The target is the methylated-DNA-[protein]-cysteine S-methyltransferase DNA binding domain-containing protein from Corynebacterium.

Target sequence: MGTDCSQHVPLSDLTERVLADVDTIPSGAVTTYGDIARRVGCGARHVGSIMRRYGALTAWWRVVRADGTLAVADRAIEHWDRENIAHNGKRVDLSQCYYQP

Starting minibinder sequence: NEREIREFLKKLRKAIRALTTLYLLKKEEPGSKKIRRELKKAMKTFEKYYKYAKEQANKGDKEMLIIMPIIEEILEIIKRLLSQ

Co-folded model of the target and the binder:
């Protein structure tokens, strides 16, 4: 079964795999778009597109850029505080919370 | 409250995963009456979830404003599958 890129699928197989991968991240841990991409076998830009469109359906605040930033960090602060994810309001401290499955 | 919203998101995610399976099965068995019945049930479930999301958005939950268009897209996709 190859990668499905059809625009008419409700949730492509790739989308489901990305969201399911995020579901595996425990509270208090974070991963990166690149790590998700490596785990599911796609490009990091595709993961980013999926997270922008469907991230609200999972723990989107646990997925950040490699430098710890997130475009919607202002919305994530409450989640980060609740889960004791170290951050400075714009950037998570990956050295303390990096997800190592 | 926060716990109620979290439980809703878990239910929504579960329903979306089930719909993805139904979508793939519909492609494999386009004339299946069983799959058509499951799609109709899914439509009712997502209609209920849309109403809940709208209620929460009206109460000030700004994240539900993001969830609502996602559910709308899903409902449109189910309608297309049922029209086939």
């Amino acid at each position: 079964m190859g990668t499905d890129c059809s625009q008419h699928v409700p949730l492509s197989d790739l989308t489901e795999r990305v969201l399911a991968d995020v579901d595996t991240i425990p509270s208090g841990a974070v991963t990166t778009y690149g790590d998700i991409a490596r785990r599911v076998g796609c490009g990091a830009r595709h993961v980013g597109s999926i997270m922008r469109r469907y991230g609200a359906l999972t723990a989107w605040w646990r997925v950040v850029r490699a430098d710890g930033t997130l475009a919607v960090a202002d919305r994530a602060i409450e989640h980060w505080d609740r889960e004791n994810i170290a951050h400075n309001g714009k950037r998570v401290d990956l050295s303390q919370c990096y997800y190592q499955p | 409250n926060e716990r109620e919203i979290r439980e809703f998101l878990k239910k929504l995610r579960k329903a979306i995963r089930a719909l993805t399976t139904l979508y793939l099965l519909k492609k494999e068995e386009p004339g299946s009456k069983k799959i058509r019945r499951e799609l109709k049930k899914a439509m009712k479930t997502f209609e209920k979830y849309y109403k809940y999301a709208k209620e929460q958005a009206n109460k000030g939950d700004k994240e539900m404003l993001i969830i609502m268009p996602i559910i709308e897209e899903i409902l449109e996709i189910i309608k297309r599958l049922l029209s086939q």

All structures and binding effects here are computed rather than measured, so they may be mistaken.

Problem. What does Arg17→His, in the binder's first helix, do to predicted binding?

Solution. Computed binding stays about the same. Arginine rests against the target's Glu16, and histidine keeps that contact, which suggests that a long, positive side chain is not essential here. The starting design remains the current lead.

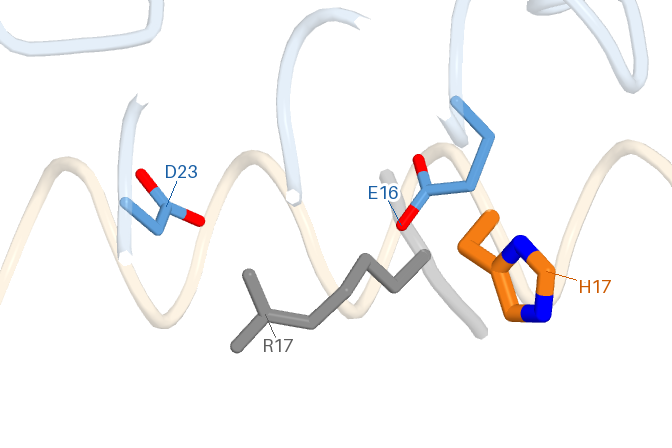
Arg17→His beside the target's Glu16 and Asp23, with the old side chain in gray, the new one in orange and target residues in blue. Throughout, dashed lines are the polar contacts of just the one model drawn; some don't hold up in repeat predictions, and the text doesn't count them.

Problem. How does Arg13→His/Glu63→Ser fare, with one mutation in the first helix and one in the third?

Solution. Predicted affinity is far lower. The binder's Arg13 lies against the target's Leu19 and Leu57, forms a salt bridge with Asp23 and hydrogen-bonds to the Leu57 backbone, while Glu63 hydrogen-bonds to the target's His79. The mutant cannot be placed reliably on the target. The shorter side chains probably fail to reach these partners, but their effects cannot be separated.

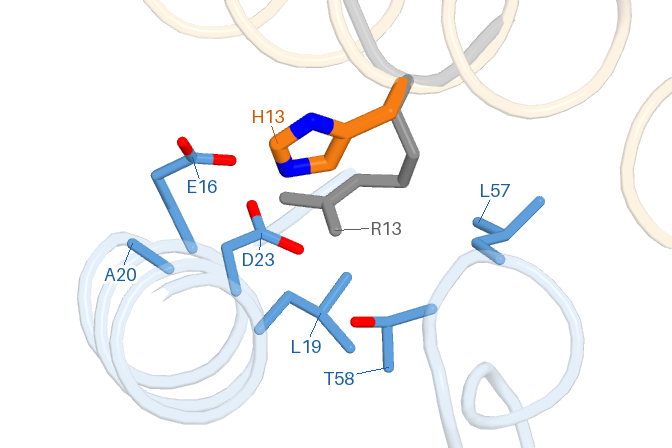
Arg13→His, laid onto the earlier design's pose, with the target's Glu16, Leu19, Ala20, Asp23, Leu57 and Thr58.

Problem. Ile16→Met exchanges one hydrophobic side chain for another in the first helix. Does it matter?

Solution. Computed binding goes up sharply. Isoleucine touches the target's Leu11, whereas methionine reaches both Leu11 and Leu57. Its longer, unbranched chain seems able to span these two loop leucines and cover more nonpolar surface. This mutant becomes the current lead.

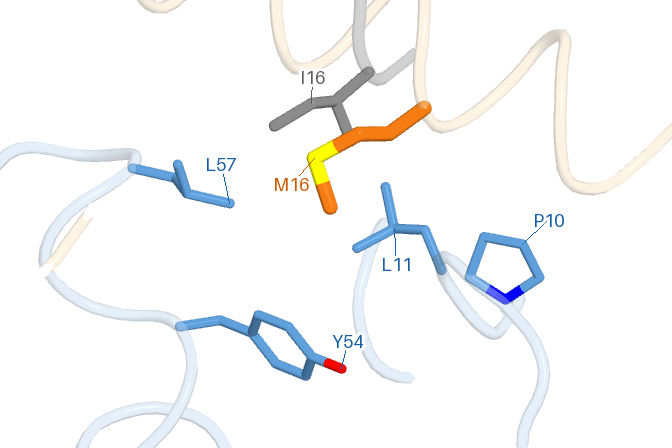
Ile16→Met among the target's Pro10, Leu11, Tyr54 and Leu57.

Problem. What happens when Ile67→Phe puts an aromatic ring on the third helix?

Solution. The calculation strongly disfavors it. Isoleucine sits against the target's Ala56, while phenylalanine meets Leu57 instead. The binder's Glu63 also loses the hydrogen bond and packing that it has with the target's Trp60 in the current lead. The ring may be too bulky to let this part of the helix settle.

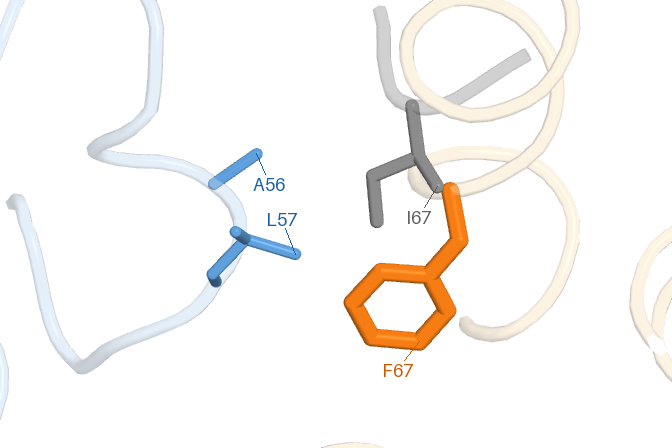
Ile67→Phe next to the target's Ala56 and Leu57.

Problem. Where does Leu9→Ile/Glu63→Leu stand against the current lead?

Solution. It comes out behind in the prediction. At binder position 9, in the first helix, either side chain contacts the target's Leu57. At position 63, leucine picks up the target's Ala56 but gives up glutamate's packing against Trp60 and its hydrogen bonds to Trp60 and His79. Those lost bonds are the likelier cause, although neither mutation is tested alone.

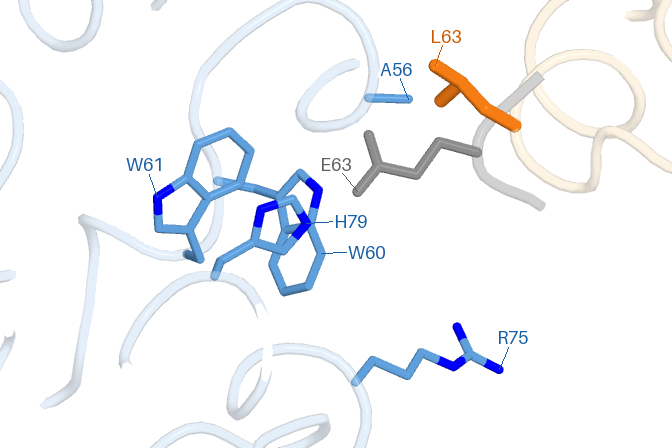
Glu63→Leu with the target's Ala56, Trp60, Trp61, Arg75 and His79.

Problem. What should we expect from Tyr23→Asn/Glu63→Ile?

Solution. Computed binding goes down steeply. Tyr23, in the binder's first helix, lies over the target's Val9 and Pro10, whereas asparagine only grazes His8 and Val9. Isoleucine at binder position 63 cannot make glutamate's hydrogen bonds and hardly reaches the target's Ala56 and Trp60. Two separate parts of the interface appear to loosen at once.

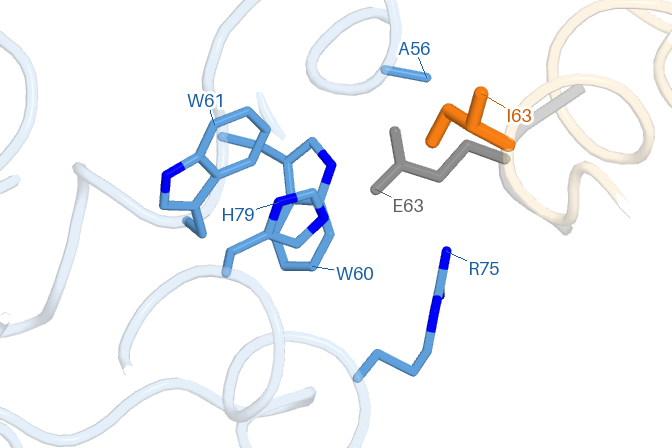
Glu63→Ile near the target's Ala56, Trp60, Trp61, Arg75 and His79.

Problem. Met16→Gln/Glu73→Phe makes one position more polar and another less so. What is the net effect?

Solution. The pair is computed to be highly unfavorable. Glutamine keeps methionine's contact with the target's Leu11 but loses Leu57. On the third helix, phenylalanine trades Glu73's salt bridge to the target's Arg53 for glancing contact with Gln7, His8 and Val9. Both a polar amide among leucines and a missing charge pair could contribute.

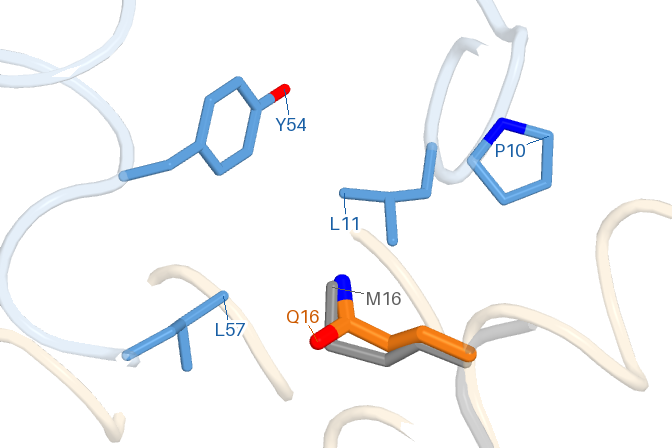
Met16→Gln with the target's Pro10, Leu11, Tyr54 and Leu57.

Problem. How does the prediction respond to Leu9→Met/Glu63→Lys, which includes a charge reversal?

Solution. Predicted affinity is much lower. Methionine only brushes the target's Ala56 and Leu57, where leucine packed against Leu57. Lysine finds no lasting partner, so the bonds to the target's Trp60 and His79 disappear. A positive charge may also be unwelcome near the target's Arg75, though the two mutations cannot be judged separately.

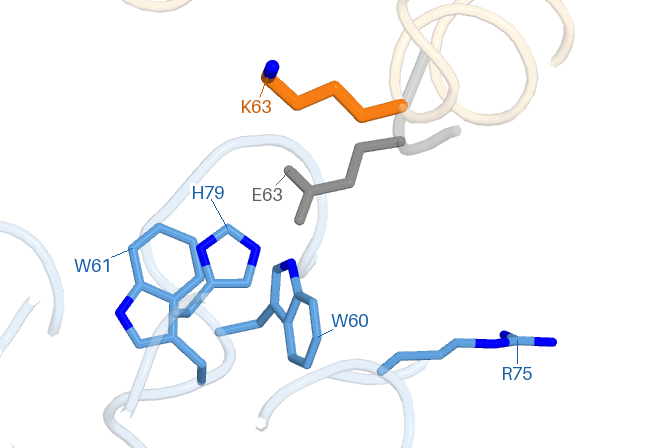
Glu63→Lys alongside the target's Trp60, Trp61, Arg75 and His79.

Problem. Both mutations in Glu63→Gln/Ile74→Met lie on the third helix. Which way does computed binding move?

Solution. It goes up. Glutamine leaves the target's Trp60 and His79, hydrogen-bonding instead to the backbone of Ala56 and Thr58 and resting on Ala56. Methionine reaches the target's Pro10 from a position where isoleucine had no consistent contact. Elsewhere, the binder's Arg17 gains a hydrogen bond to the target's Leu11 backbone and contact with Asp13, while the binder's Glu2 comes near the like-charged Glu83 of the target. Either mutation could be responsible, and both are carried into the current lead.

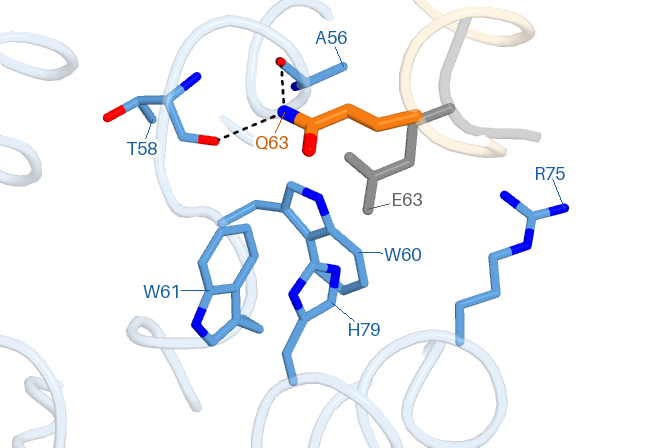
Glu63→Gln with the target's Ala56, Thr58, Trp60, Trp61, Arg75 and His79.

Problem. What follows from Glu2→Tyr, at the start of the first helix?

Solution. The calculation disfavors it. Tyrosine removes the negative charge near the target's Glu83 and leans on Arg82, and the binder's Ile77 gains contact with the target's Pro10. However, the binder's Arg13 and Arg17 both lose contact with the target's Leu11, including Arg17's hydrogen bond to its backbone. Gains at the edge may be outweighed by a shift at the center.

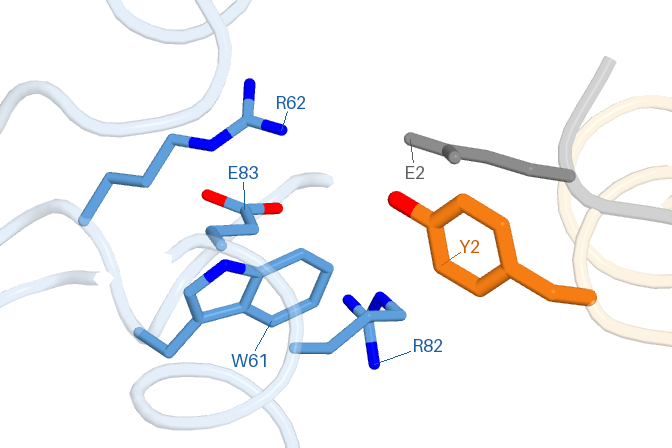
Glu2→Tyr beside the target's Trp61, Arg62, Arg82 and Glu83.

Problem. Arg13→Ala/Met16→Trp shrinks one side chain and enlarges its neighbor a turn away. How does that play out?

Solution. The mutant falls far behind in the prediction, and no dependable bound arrangement emerges. In the current lead, Arg13 forms salt bridges with the target's Glu16 and Asp23, and Met16 nestles among the target's Leu11, Tyr54 and Leu57. Alanine cannot supply those bridges and tryptophan may not fit, but both explanations are inferences.

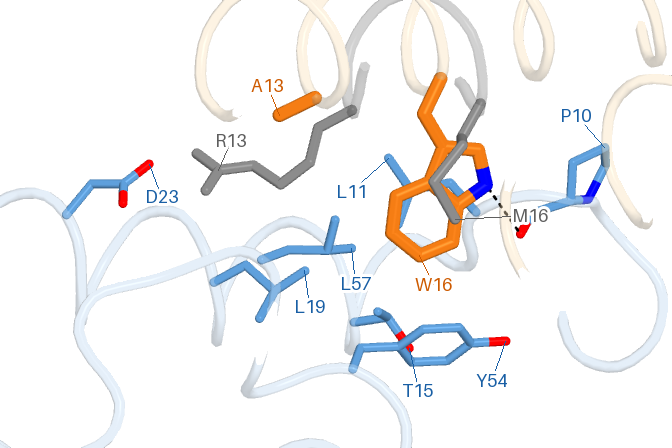
Arg13→Ala/Met16→Trp with the target's Pro10, Leu11, Thr15, Leu19, Asp23, Tyr54 and Leu57.

Problem. What does Arg17→Lys/Gln63→Asp do?

Solution. Predicted affinity is essentially unchanged. Lysine still touches the target's Leu11 but loses arginine's backbone hydrogen bond there, the salt bridge to Asp13 and contact with Glu16. Aspartate swaps glutamine's backbone bonds for bonds to the target's Trp60 and His79. The binder's Glu2 gains a salt bridge to the target's Arg82, while Arg13 slips off the target's Leu11. Gains and losses may cancel, and the current lead stays.

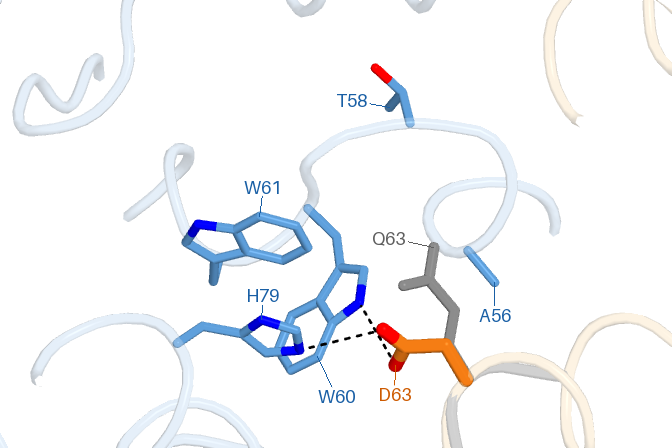
Gln63→Asp near the target's Ala56, Thr58, Trp60, Trp61 and His79.

Problem. And if the same aspartate comes with a different partner, as Gln63→Asp/Ile67→Val?

Solution. This mutant comes out ahead in the prediction. Aspartate hydrogen-bonds to the target's Trp60 and His79, lies against Trp60 and forms a salt bridge with Arg75. Valine touches both Ala56 and Leu57 of the target, where isoleucine met only Ala56. The binder's Ile77 gains the target's Pro10, and its Leu12 loses the target's Leu57. The smaller valine may let the helix sit closer, but this mutant also retains Arg17, unlike the previous one, so valine cannot take sole credit. Both mutations join the current lead.

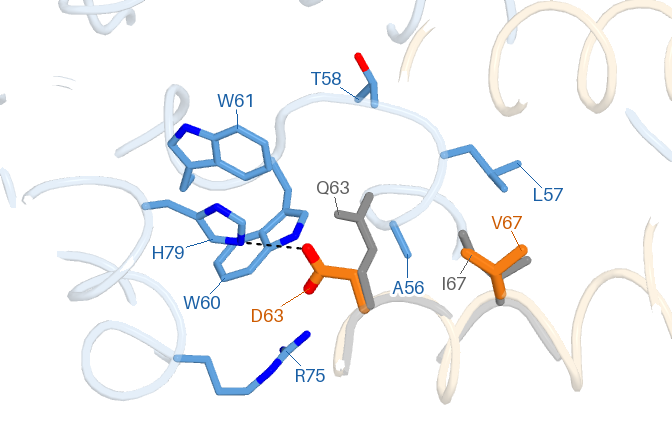
Gln63→Asp/Ile67→Val with the target's Ala56, Leu57, Thr58, Trp60, Trp61, Arg75 and His79.

Problem. Asp63→Ala/Ile70→Val trims two side chains on the third helix. What is the result?

Solution. Computed binding goes down by a wide margin. Alanine has no stable contact, giving up the target's Trp60, Arg75 and His79. Valine scarcely meets the target's Leu57, whereas isoleucine covered both Tyr54 and Leu57. Losing a polar anchor and hydrophobic packing together plausibly explains the drop.

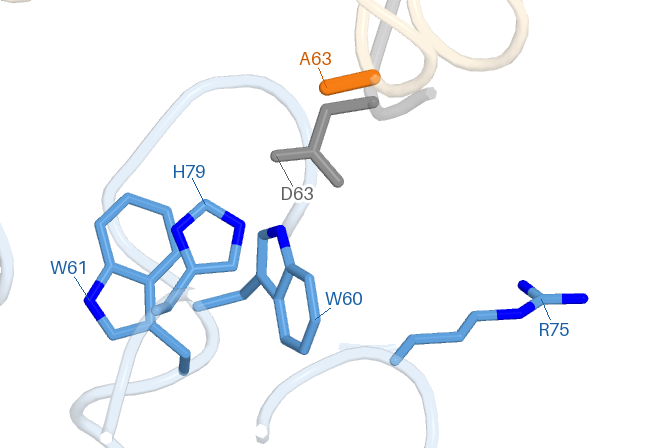
Asp63→Ala beside the target's Trp60, Trp61, Arg75 and His79.

Problem. How does the single mutation Arg13→Tyr compare with the current lead?

Solution. It is computed to be very unfavorable. Tyrosine still lies against the target's Leu11 and Leu19 and hydrogen-bonds to Glu16, but the salt bridges and the hold on Leu57 are gone. Nearby contacts rearrange: the binder's Leu12 replaces Leu9 on the target's Leu57, and Arg17 trades its bond to the target's Leu11 backbone for a salt bridge with Glu16. Bulk alone apparently cannot replace arginine's charge and hydrogen bonding.

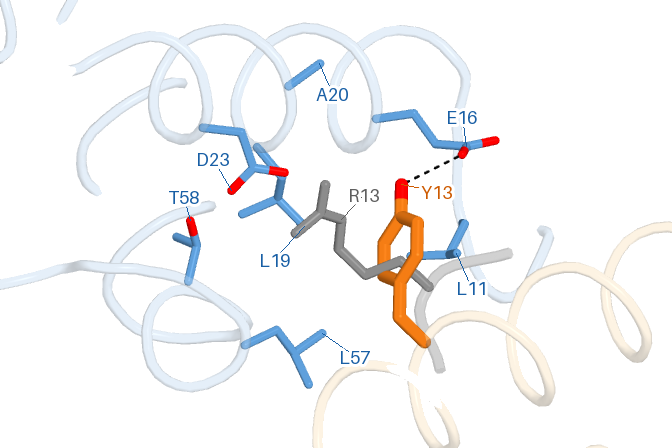
Arg13→Tyr among the target's Leu11, Glu16, Leu19, Ala20, Asp23, Leu57 and Thr58.

Problem. Ile66→Asn turns a hydrophobic position on the third helix polar. What happens?

Solution. The prediction is about level. Isoleucine rests on the target's Ala56, while asparagine only skims Ala56 and Arg75. The binder's Asp63 loses its hydrogen bond to the target's Trp60, and Leu12 regains the target's Leu57. The contacts do not fully explain why this costs so little. The mutation is not carried forward.

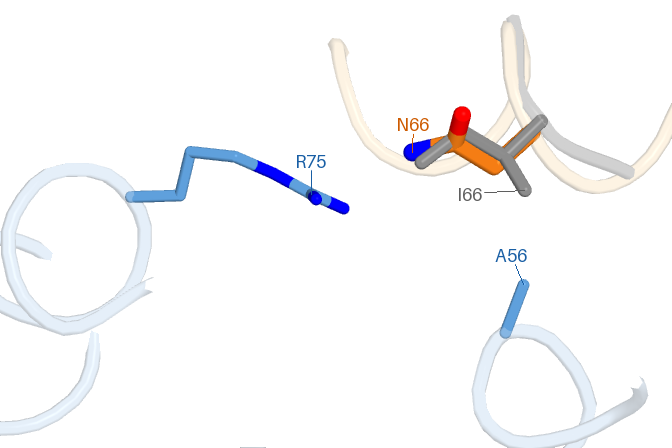
Ile66→Asn next to the target's Ala56 and Arg75.

Problem. What comes of Arg13→Thr/Arg17→Asn, which puts small polar residues in place of two arginines?

Solution. Predicted affinity is far lower. Threonine makes only faint contact with the target's Leu11 and Leu57, and asparagine with Leu11 and Glu16. The salt bridges to the target's Asp13, Glu16 and Asp23 vanish, and the binder's Asp63 and Val67 also lose contacts. Since position 17 tolerated histidine and lysine, the loss of Arg13 is probably the larger cost.

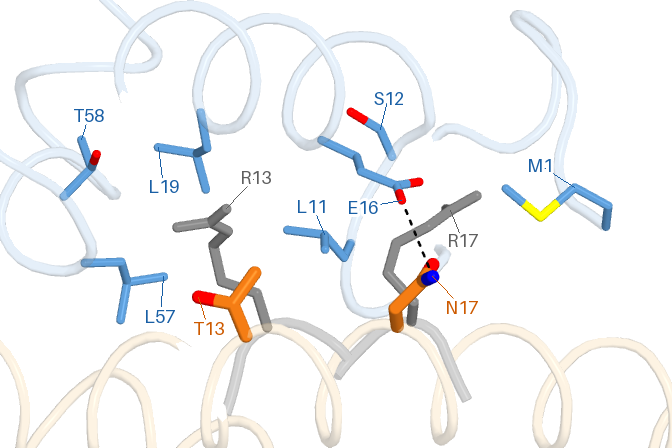
Arg13→Thr/Arg17→Asn with the target's Leu11, Ser12, Glu16, Leu19, Leu57 and Thr58.

Problem. How does Leu9→Gly/Arg13→Leu, on adjacent turns of the first helix, fare?

Solution. It is heavily disfavored by the calculation. Glycine all but loses the target's Leu57 and may also destabilize the helix. Leucine at binder position 13 keeps the target's Leu11 and Leu19 but makes neither the salt bridges nor the bond to the Leu57 backbone. The binder's Arg17 also lets go of the target's Leu11. As with tyrosine, packing without charge seems insufficient, though glycine may share the blame.

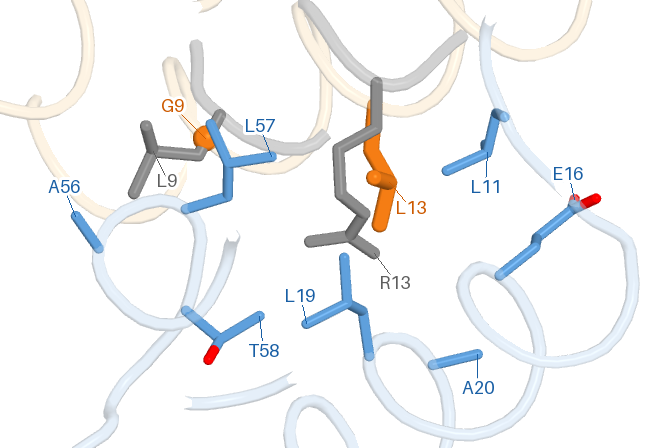
Leu9→Gly/Arg13→Leu near the target's Leu11, Glu16, Leu19, Ala20, Ala56, Leu57 and Thr58.

The best design overall carries Ile16→Met/Glu63→Asp/Ile67→Val/Ile74→Met, and its predicted affinity is far higher than that of the start.

Final sequence: NEREIREFLKKLRKAMRALTTLYLLKKEEPGSKKIRRELKKAMKTFEKYYKYAKEQANKGDKDMLIVMPIIEEMLEIIKRLLSQ

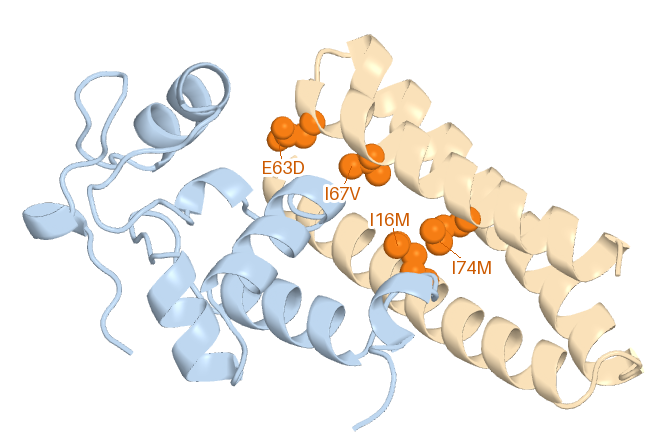
The whole final complex, with the target in pale blue, the binder in pale orange and the side chains that differ from the start as orange spheres.

What, then, does this target want from a binder? On the first helix, the predictions favor arginine at position 13, where it packs against the target's leucines, pairs with Glu16 and Asp23 and bonds to the Leu57 backbone. At binder position 16 they favor methionine, a flexible hydrophobic chain that fits among the target's Leu11, Tyr54 and Leu57. Single mutations support both choices.

On the third helix, they favor a hydrogen-bonding side chain at position 63, with aspartate engaging the target's Trp60, Arg75 and His79, and a compact hydrophobic residue such as valine at 67. Around these, the binder's Leu9 and Ile70 cover the target's Leu57, and its Tyr23 and Met74 cover the target's Pro10, although these positions were varied only in paired mutations. Binder positions 17 and 66 appear more tolerant.

The predictions argue against replacing Arg13 or placing an aromatic ring at binder position 2 or 67. On the weaker evidence of paired mutations, they also disfavor glutamine or tryptophan at 16, and nonpolar, positive or very small side chains at 63.